Designing a minibinder for an archaeal DUF3236 protein

The target was a DUF3236 domain-containing protein from Euryarchaeota, possibly a single domain of a longer chain. Its site spanned helices, strands and loops, mixing hydrophobic surface with charged side chains.

Target sequence: MLEDLIGKAYLESAEDRRRGDRSEEVEAIREYIRSARRTVVPNWNAEKVDAINDVLRSFNLREAEHLQFNTNWADLTRMPALTKALMALDISGADLVIARGRLGVPGSGSLLVIMDSRGRLLSAAMSPPHVIHSMEVREAVRSEMTHALERIGFKR

The starting binder had 65 residues in three helices, with a long loop after the first.

Starting sequence: MSKREFKRRLIDKAGRNLAEFLVDPDMKAGEEGKGPDLLLIAKAFEPDSEAAKEALERHLRKLMR

The predicted pose of the binder on its target:
């Protein structure tokens, strides 16, 4: 179970016996994502949710529900994407959250995160400032979502 | 080493790992010795740790400049 693996990894790191994730541990992350029954995207803009769902469908993953609410307060926090994800978990109780927001300070780029039901970050991807200024939001979201899934071993 | 100091070192390691993962578009999980430590990252950012966010920001600043 993913929870047990995370606890073991923390202990192994504490004992300096760990050199990054093993393939079977990442498989456990993939299995958690595949088995999610309720996935939400906290966003005011439905266009971003549609882009995420296009990607999820291309990986044969369950589509996410648009959790529409005012996320502006997240922009006052250090890392708005993480804040939005946690707000979504508190409101919805979903198995999986996919959230996107500013990477850090204004102008630092964008961050997309995939988070489990306990607020644990499972994967992430970013778009640096020069990239997001040269492409439409829908394209950036698709790229980030695709990258976050592919980098943990999902295949279309 | 005290329990607090030890935890701080693990959080810093997780922040550095995540920053490296974000800035390197070719980095993939599951390649032991090369890839990120996503399970450590998962633990460090649970629940909404300000220390983990600070560590991530610090390392991103180094890598993106």
């Amino acid at each position: 179970m993913l929870e047990d693996l995370i606890g073991k990894a923390y202990l192994e790191s504490a004992e300096d016996r760990r050199r990054g994730d093993r393939s079977e541990e990442v498989e456990a992350i993939r299995e958690y994502i595949r088995s999610a029954r309720r996935t939400v995207v906290p966003n005011w803009n439905a266009e971003k949710v549609d882009a995420i769902n296009d990607v999820l469908r291309s990986f044969n993953l369950r589509e996410a529900e648009h959790l529409q609410f005012n996320t502006n307060w997240a922009d006052l926090t250090r890392m708005p994407a993480l804040t939005k994800a946690l707000m979504a978990l508190d409101i919805s109780g979903a198995d999986l959250v996919i959230a996107r927001g500013r990477l850090g300070v204004p102008g630092s780029g964008s961050l997309l995160v995939i988070m489990d039901s306990r607020g644990r970050l499972l994967s992430a991807a970013m778009s640096p400032p020069h990239v997001i200024h040269s492409m439409e939001v829908r394209e950036a979201v698709r790229s980030e979502m695709t990258h976050a899934l592919e980098r943990i071993g999902f295949k279309r | 080493m005290s329990k607090r100091e030890f935890k701080r070192r693990l959080i810093d390691k997780a922040g550095r790992n995540l920053a490296e993962f974000l800035v390197d578009p070719d980095m993939k999980a599951g390649e032991e010795g090369k890839g990120p430590d996503l399970l450590l990252i998962a633990k460090a950012f649970e629940p909404d740790s300000e220390a983990a966010k600070e560590a991530l920001e610090r390392h991103l600043r180094k890598l993106m400049r």

All structures and binding effects here were calculated, and experiments would be needed to confirm them. Each round made one or more swaps in the binder and was compared with the working design, the best so far.

Round 1 made F6L in the first helix, where phenylalanine lay against the target's Ala14. The swap was predicted to strengthen binding and was kept. Leucine held the same contact, and elsewhere binder Ile41 reached target Leu121. The smaller side chain may have let the helices settle more comfortably.

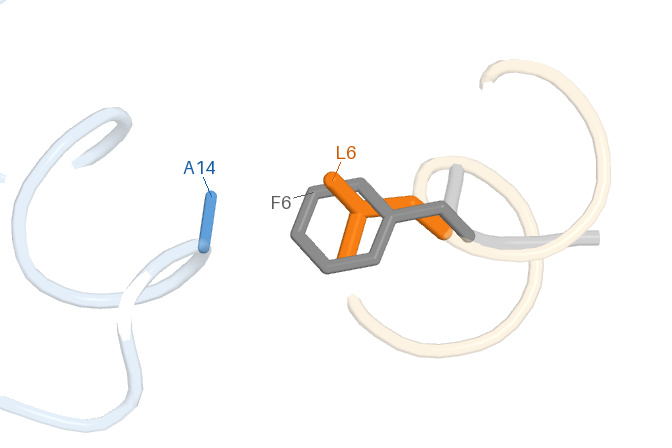
F6L beside target Ala14, with the old side chain gray, the new one orange and target residues blue. Each close-up shows one of several predicted models, with close polar atoms joined by dashes; the text follows the consensus of the predictions, so the two can differ.

Round 2 combined F21W, S49P, E57A and R61E. Phe21 had rested on the target's Arg151 and Glu57 had paired with its Arg78, while Ser49 and Arg61 touched little. The calculation favored the set, which became the working design. Trp21 extended to target Ser123 and Ile152, Pro49 met target Leu86, and Glu61 formed a salt bridge to Arg78 as Ala57 gave one up. Added hydrophobic contact plausibly helped, though the credit could not be divided.

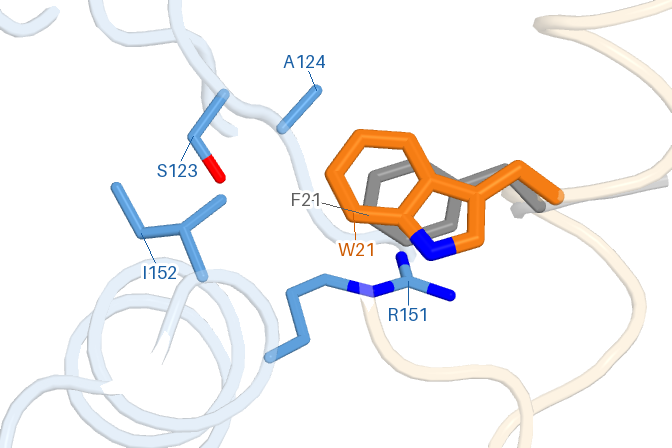
F21W with target Ser123, Ala124, Arg151 and Ile152.

Round 3 tried R9K, at an arginine that only grazed target Asp16. Predicted binding was essentially unchanged, and the swap was dropped. Lysine found no lasting partner, suggesting a peripheral position.

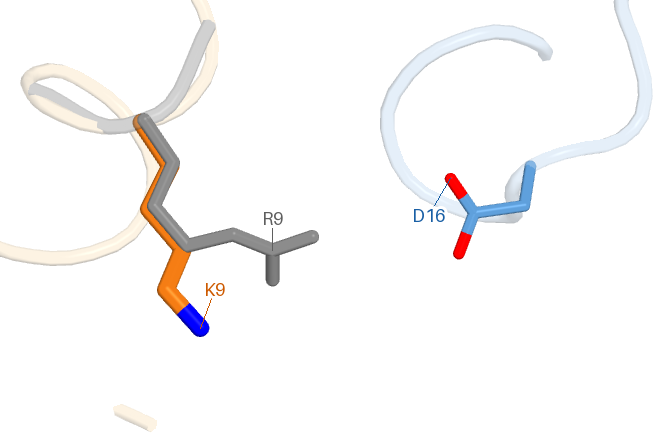
R9K near target Asp16.

Round 4 paired K7R with K53M. Lys7 brushed the target's Tyr10, while Lys53 lay on its Leu82 and hydrogen-bonded to its Thr83. The pair ranked about level and was not kept. Arg7 stayed marginal, and Met53 traded the hydrogen bond for contact with target Met79 and Leu86, perhaps an even exchange.

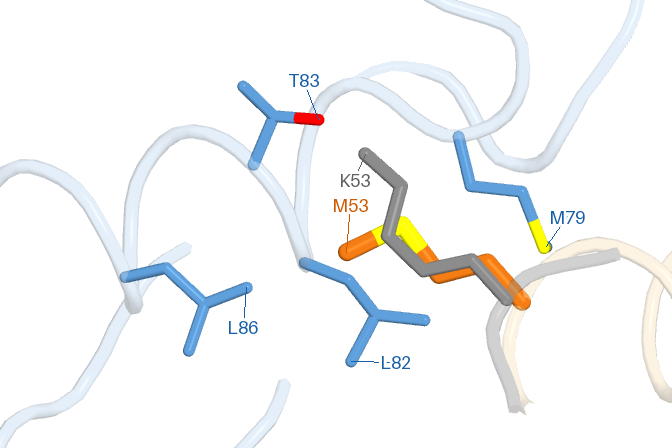
K53M with target Met79, Leu82, Thr83 and Leu86.

Round 5 introduced E32D, D37Q, L39K and E54D. The three acidic residues had engaged target Arg22, Arg18 and Arg78, respectively, and Leu39 had nestled among target Leu5, Ile6, Ala9, Glu25 and Ile29. The set was predicted to weaken binding severely and was rejected. Asp32 lost contact, Gln37 replaced a salt bridge with hydrogen bonding, and Asp54 kept its bridge. Lys39 put a charge into a largely hydrophobic pocket, the likeliest cost, although it was not tested alone.

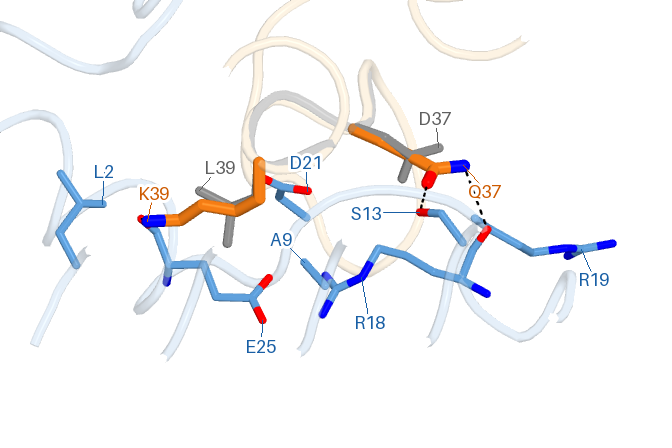
L39K and D37Q with target Leu2, Ala9, Ser13, Arg18, Arg19, Asp21 and Glu25.

Round 6 made L22Y, P25R, L39V and K53D. Leu22 had covered target strand residues Leu111, Ala124, Ala125 and Met126, and Pro25's backbone had bonded to target His147. Leu39 filled its pocket, and Lys53 lay on target Leu82. The variant ranked far lower and was discarded. It could not be placed reliably on the target, so any explanation is tentative, but tyrosine may have crowded the strands while valine underfilled the pocket.

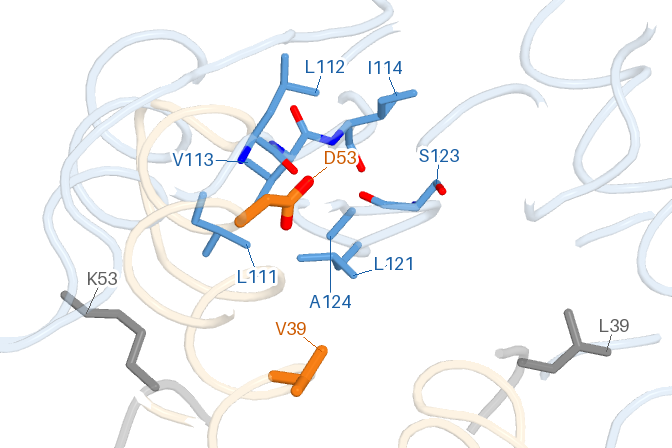
L39V and K53D, laid onto the earlier design's pose, with target Leu111, Leu112, Val113, Ile114, Leu121, Ser123 and Ala124.

Round 7 reversed a charge with R8E, at a position with no stable target contact. The calculation was indifferent, and Arg8 stayed. Glutamate found no partner either, consistent with a side chain outside the interface.

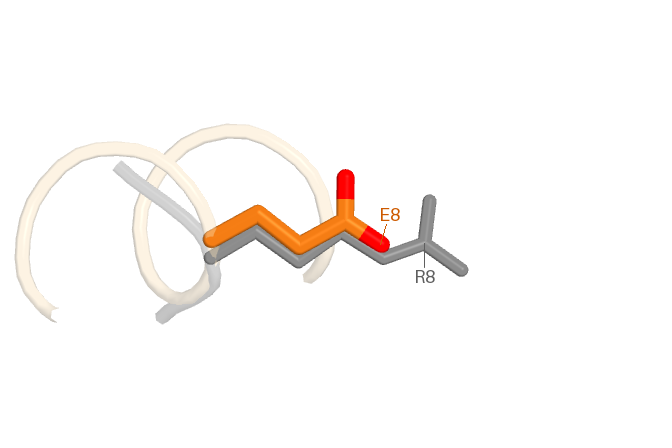
R8E, with no target residue close enough to draw.

Round 8 joined I41L and L60Y, whose original side chains touched target Leu121 and Leu103, respectively. The pair was expected to hurt binding and was set aside. Leu41 kept its partner, while Tyr60 added target Met126 and a hydrogen bond to the backbone of target Ser108. Binder Met64, however, lost Leu103 and Met126, so the ring may have displaced a useful neighbor.

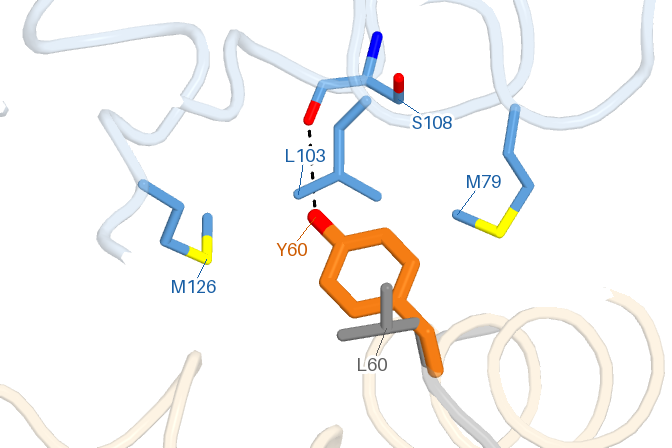
L60Y with target Met79, Leu103, Ser108 and Met126.

Round 9 tested L18D and A29D. Leu18 had contacted the target's Leu121, and Ala29 had tucked against its Val26 and Ile152. Together they were predicted to diminish binding sharply, and neither was retained. Asp18 lost contact, and Asp29 left Ile152 and sat near the like charge of target Asp21. Both placed carboxylates at hydrophobic spots, so either could have been responsible.

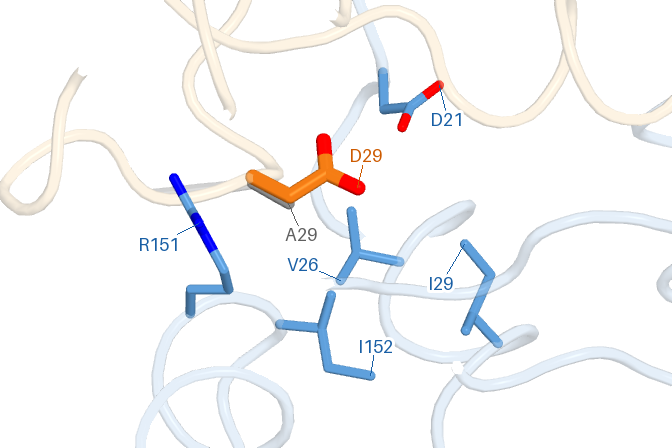
A29D with target Asp21, Val26, Ile29, Arg151 and Ile152.

Round 10 made P49I at the start of the third helix, where proline met target Leu86. The calculation strongly disfavored it, so proline remained. Isoleucine made no lasting contact, and binder Phe45 and Lys53 both came off target Leu82. Proline's rigid ring probably set the local backbone shape, which hydrophobicity alone could not do.

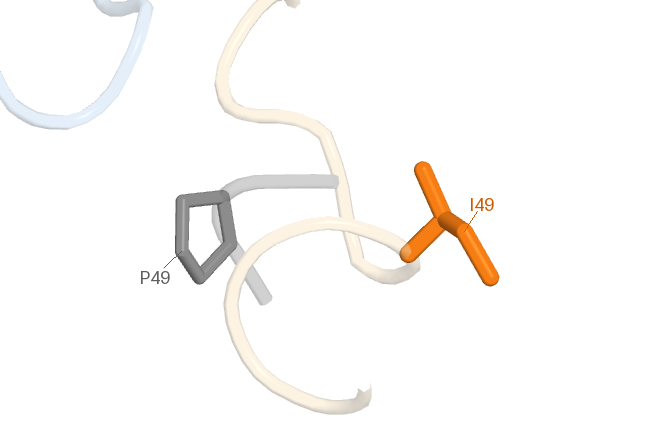
P49I, with the old binder laid onto the new pose and no target residue close enough to draw.

Round 11 brought L10F and E46W. Leu10 had touched target Tyr10, Ser13 and Ala14, while Glu46 lay along target Arg118 and Arg120, forming a salt bridge with the former. Predicted binding hardly moved, and the working design stood. Phe10 retained only Tyr10, and Trp46 lay on both arginines without the bridge. Small gains elsewhere may have offset these losses.

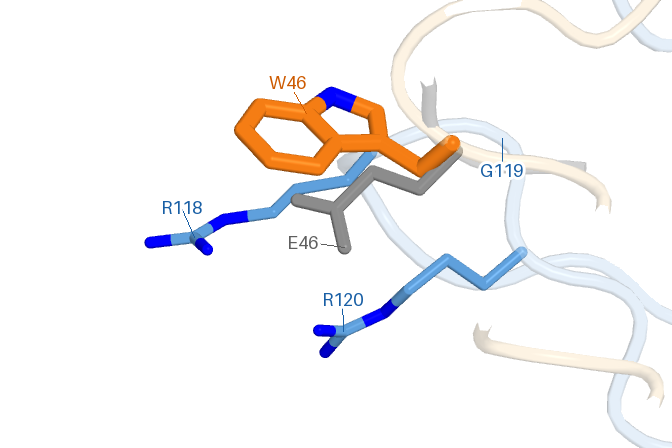
E46W with target Arg118, Gly119 and Arg120.

Round 12 tried K43Y, where lysine rested on target Ile6 and Tyr10. It ranked about the same and was not adopted. Tyrosine kept only Tyr10, while binder Ala42 picked up Ile6, possibly compensating.

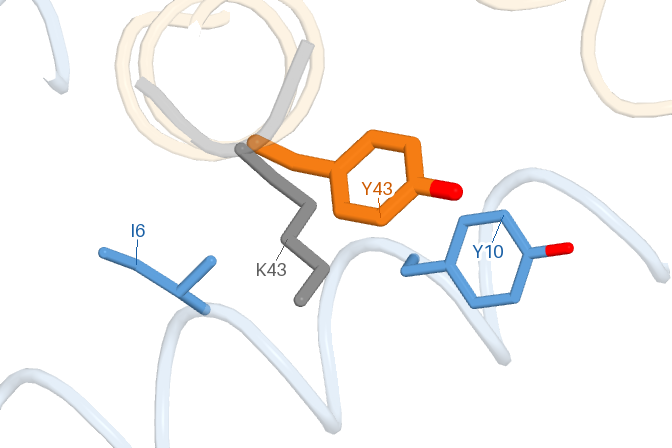
K43Y with target Ile6 and Tyr10.

Round 13 combined K7D, V23M, R58A and M64F. The first three positions had only skimmed target Tyr10, Met126 and Arg78, respectively, whereas Met64 lay on target Leu103 and Met126. The calculation showed no clear preference, and nothing was carried forward. Asp7 hydrogen-bonded to Tyr10, Ala58 stayed marginal, and Met23 gained Met126 as Phe64 lost it, so the effects may have cancelled.

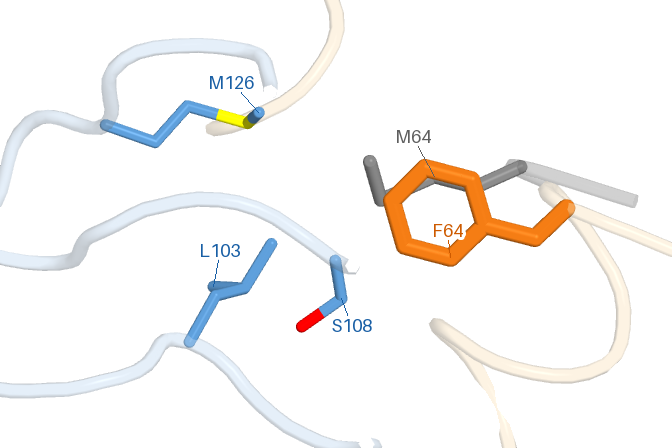
M64F with target Leu103, Ser108 and Met126.

Round 14 made L10I, W21L, L39S and K53M. On the target, Leu10 had lain beside Tyr10, Ser13 and Ala14, Trp21 across Ser123, Arg151 and Ile152, Leu39 in its pocket, and Lys53 against Leu82 and Thr83. This set was expected to hurt binding badly and was rejected. Ile10 lost Ser13, Leu21 kept only Arg151, and Ser39 gave up much of the pocket despite a new hydrogen bond to target Asp21. Met53 touched target Met79 and Leu82. Shrinking the side chains at 21 and 39 seemed the likeliest cause.

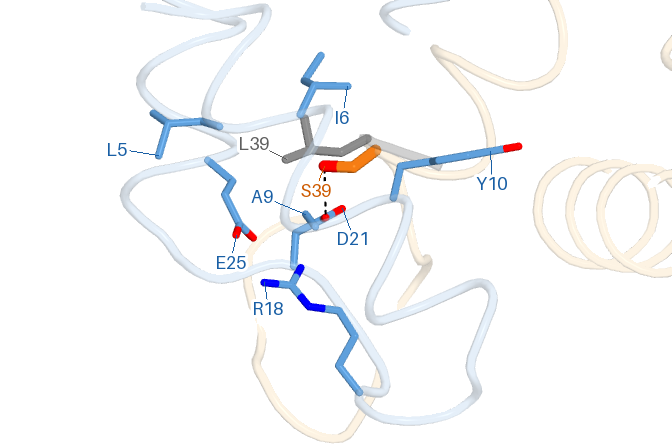
L39S with target Leu5, Ile6, Ala9, Tyr10, Arg18, Asp21 and Glu25.

Round 15 paired P47L with K53M. Pro47, in the second helix, had no regular partner, and Lys53 touched target Leu82 and Thr83. The pair was predicted to boost binding and became the working design. Leu47 reached target Tyr10, while Met53 kept Leu82. Since K53M had brought no gain in round 4, the new leucine contact was the more plausible source, though it was never tested alone.

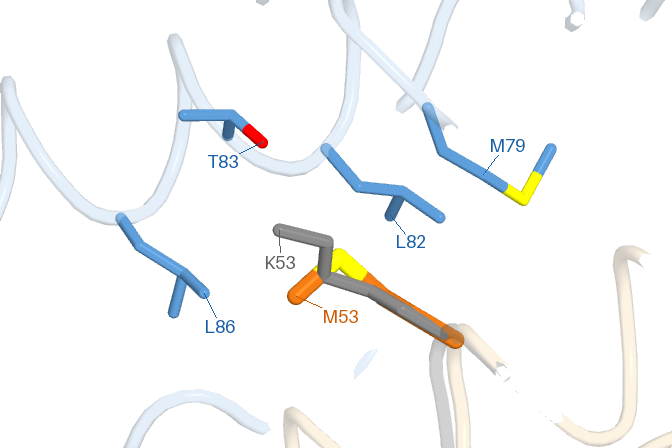
K53M with target Met79, Leu82, Thr83 and Leu86.

Round 16 tested K43V, again at the lysine on target Ile6 and Tyr10. Predicted binding held steady, and lysine stayed. Valine preserved both contacts, suggesting that nonpolar contact sufficed without the charge.

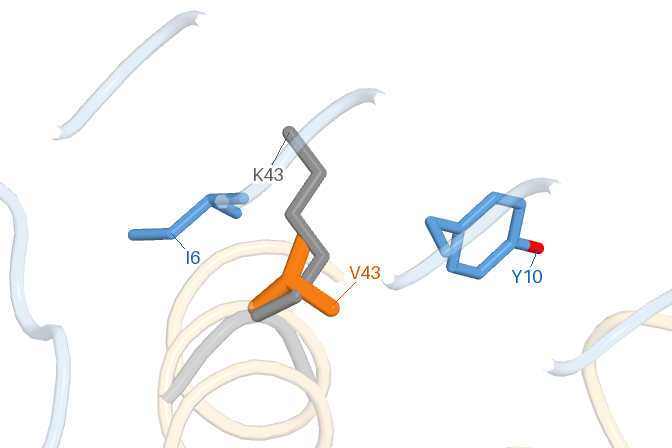
K43V with target Ile6 and Tyr10.

Round 17 made D37S in the loop, where aspartate touched the target's Arg18 and sat near its similarly charged Asp21. The variant ranked about level and was not kept. Serine touched target Gly20 and hydrogen-bonded to Asp21, but binder Pro36 lost its backbone bond to Asp21, perhaps cancelling the benefit.

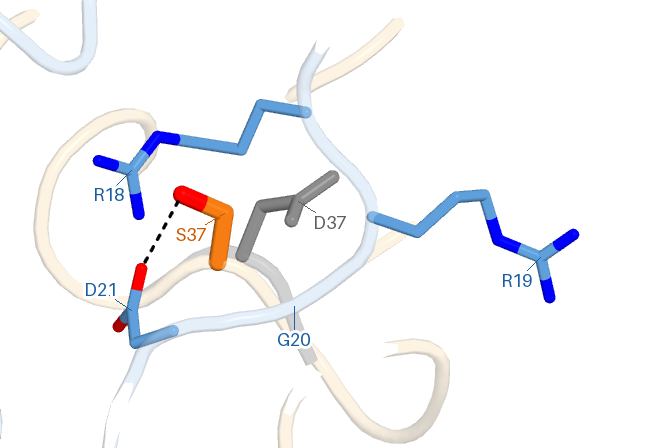
D37S with target Arg18, Arg19, Gly20 and Asp21.

The best design was that of round 15, carrying F6L, F21W, P47L, S49P, K53M, E57A and R61E. It ranked far higher than the start, with a confidently modelled interface.

Final sequence: MSKRELKRRLIDKAGRNLAEWLVDPDMKAGEEGKGPDLLLIAKAFELDPEAAMEALARHLEKLMR

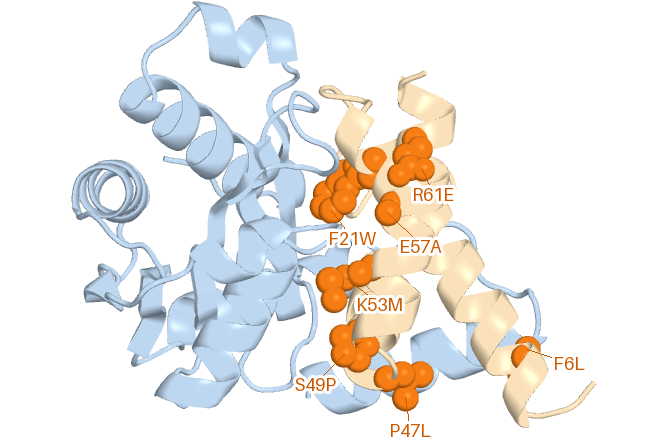
The final complex, with the target pale blue, the binder pale orange and side chains that differ from the start as orange spheres.

Overall, the predictions favored well-fitted hydrophobic side chains. In the first helix, that meant Leu6 on target Ala14, Leu18 on target Leu121, Trp21 over target Arg151 and Ile152, and Leu22 on the strands. Further along, it meant a small, nonpolar Ala29, Leu39 in the pocket by target Ile6 and Ile29, Leu47 on target Tyr10, and Pro49 by target Leu86. Only positions 6 and 49 among these were tested singly. Backbone hydrogen bonds held the binder's loop to target Arg19, Asp21 and Arg151, and binder Glu54 and Glu61 complemented target Arg78. Binder positions 8, 9, 37 and 43 tolerated change without gain. The calculations argued against replacing Pro49 with isoleucine and, less directly, against charges at 18, 29 or 39, smaller side chains at 21 or 39, and tyrosine at 22 or 60.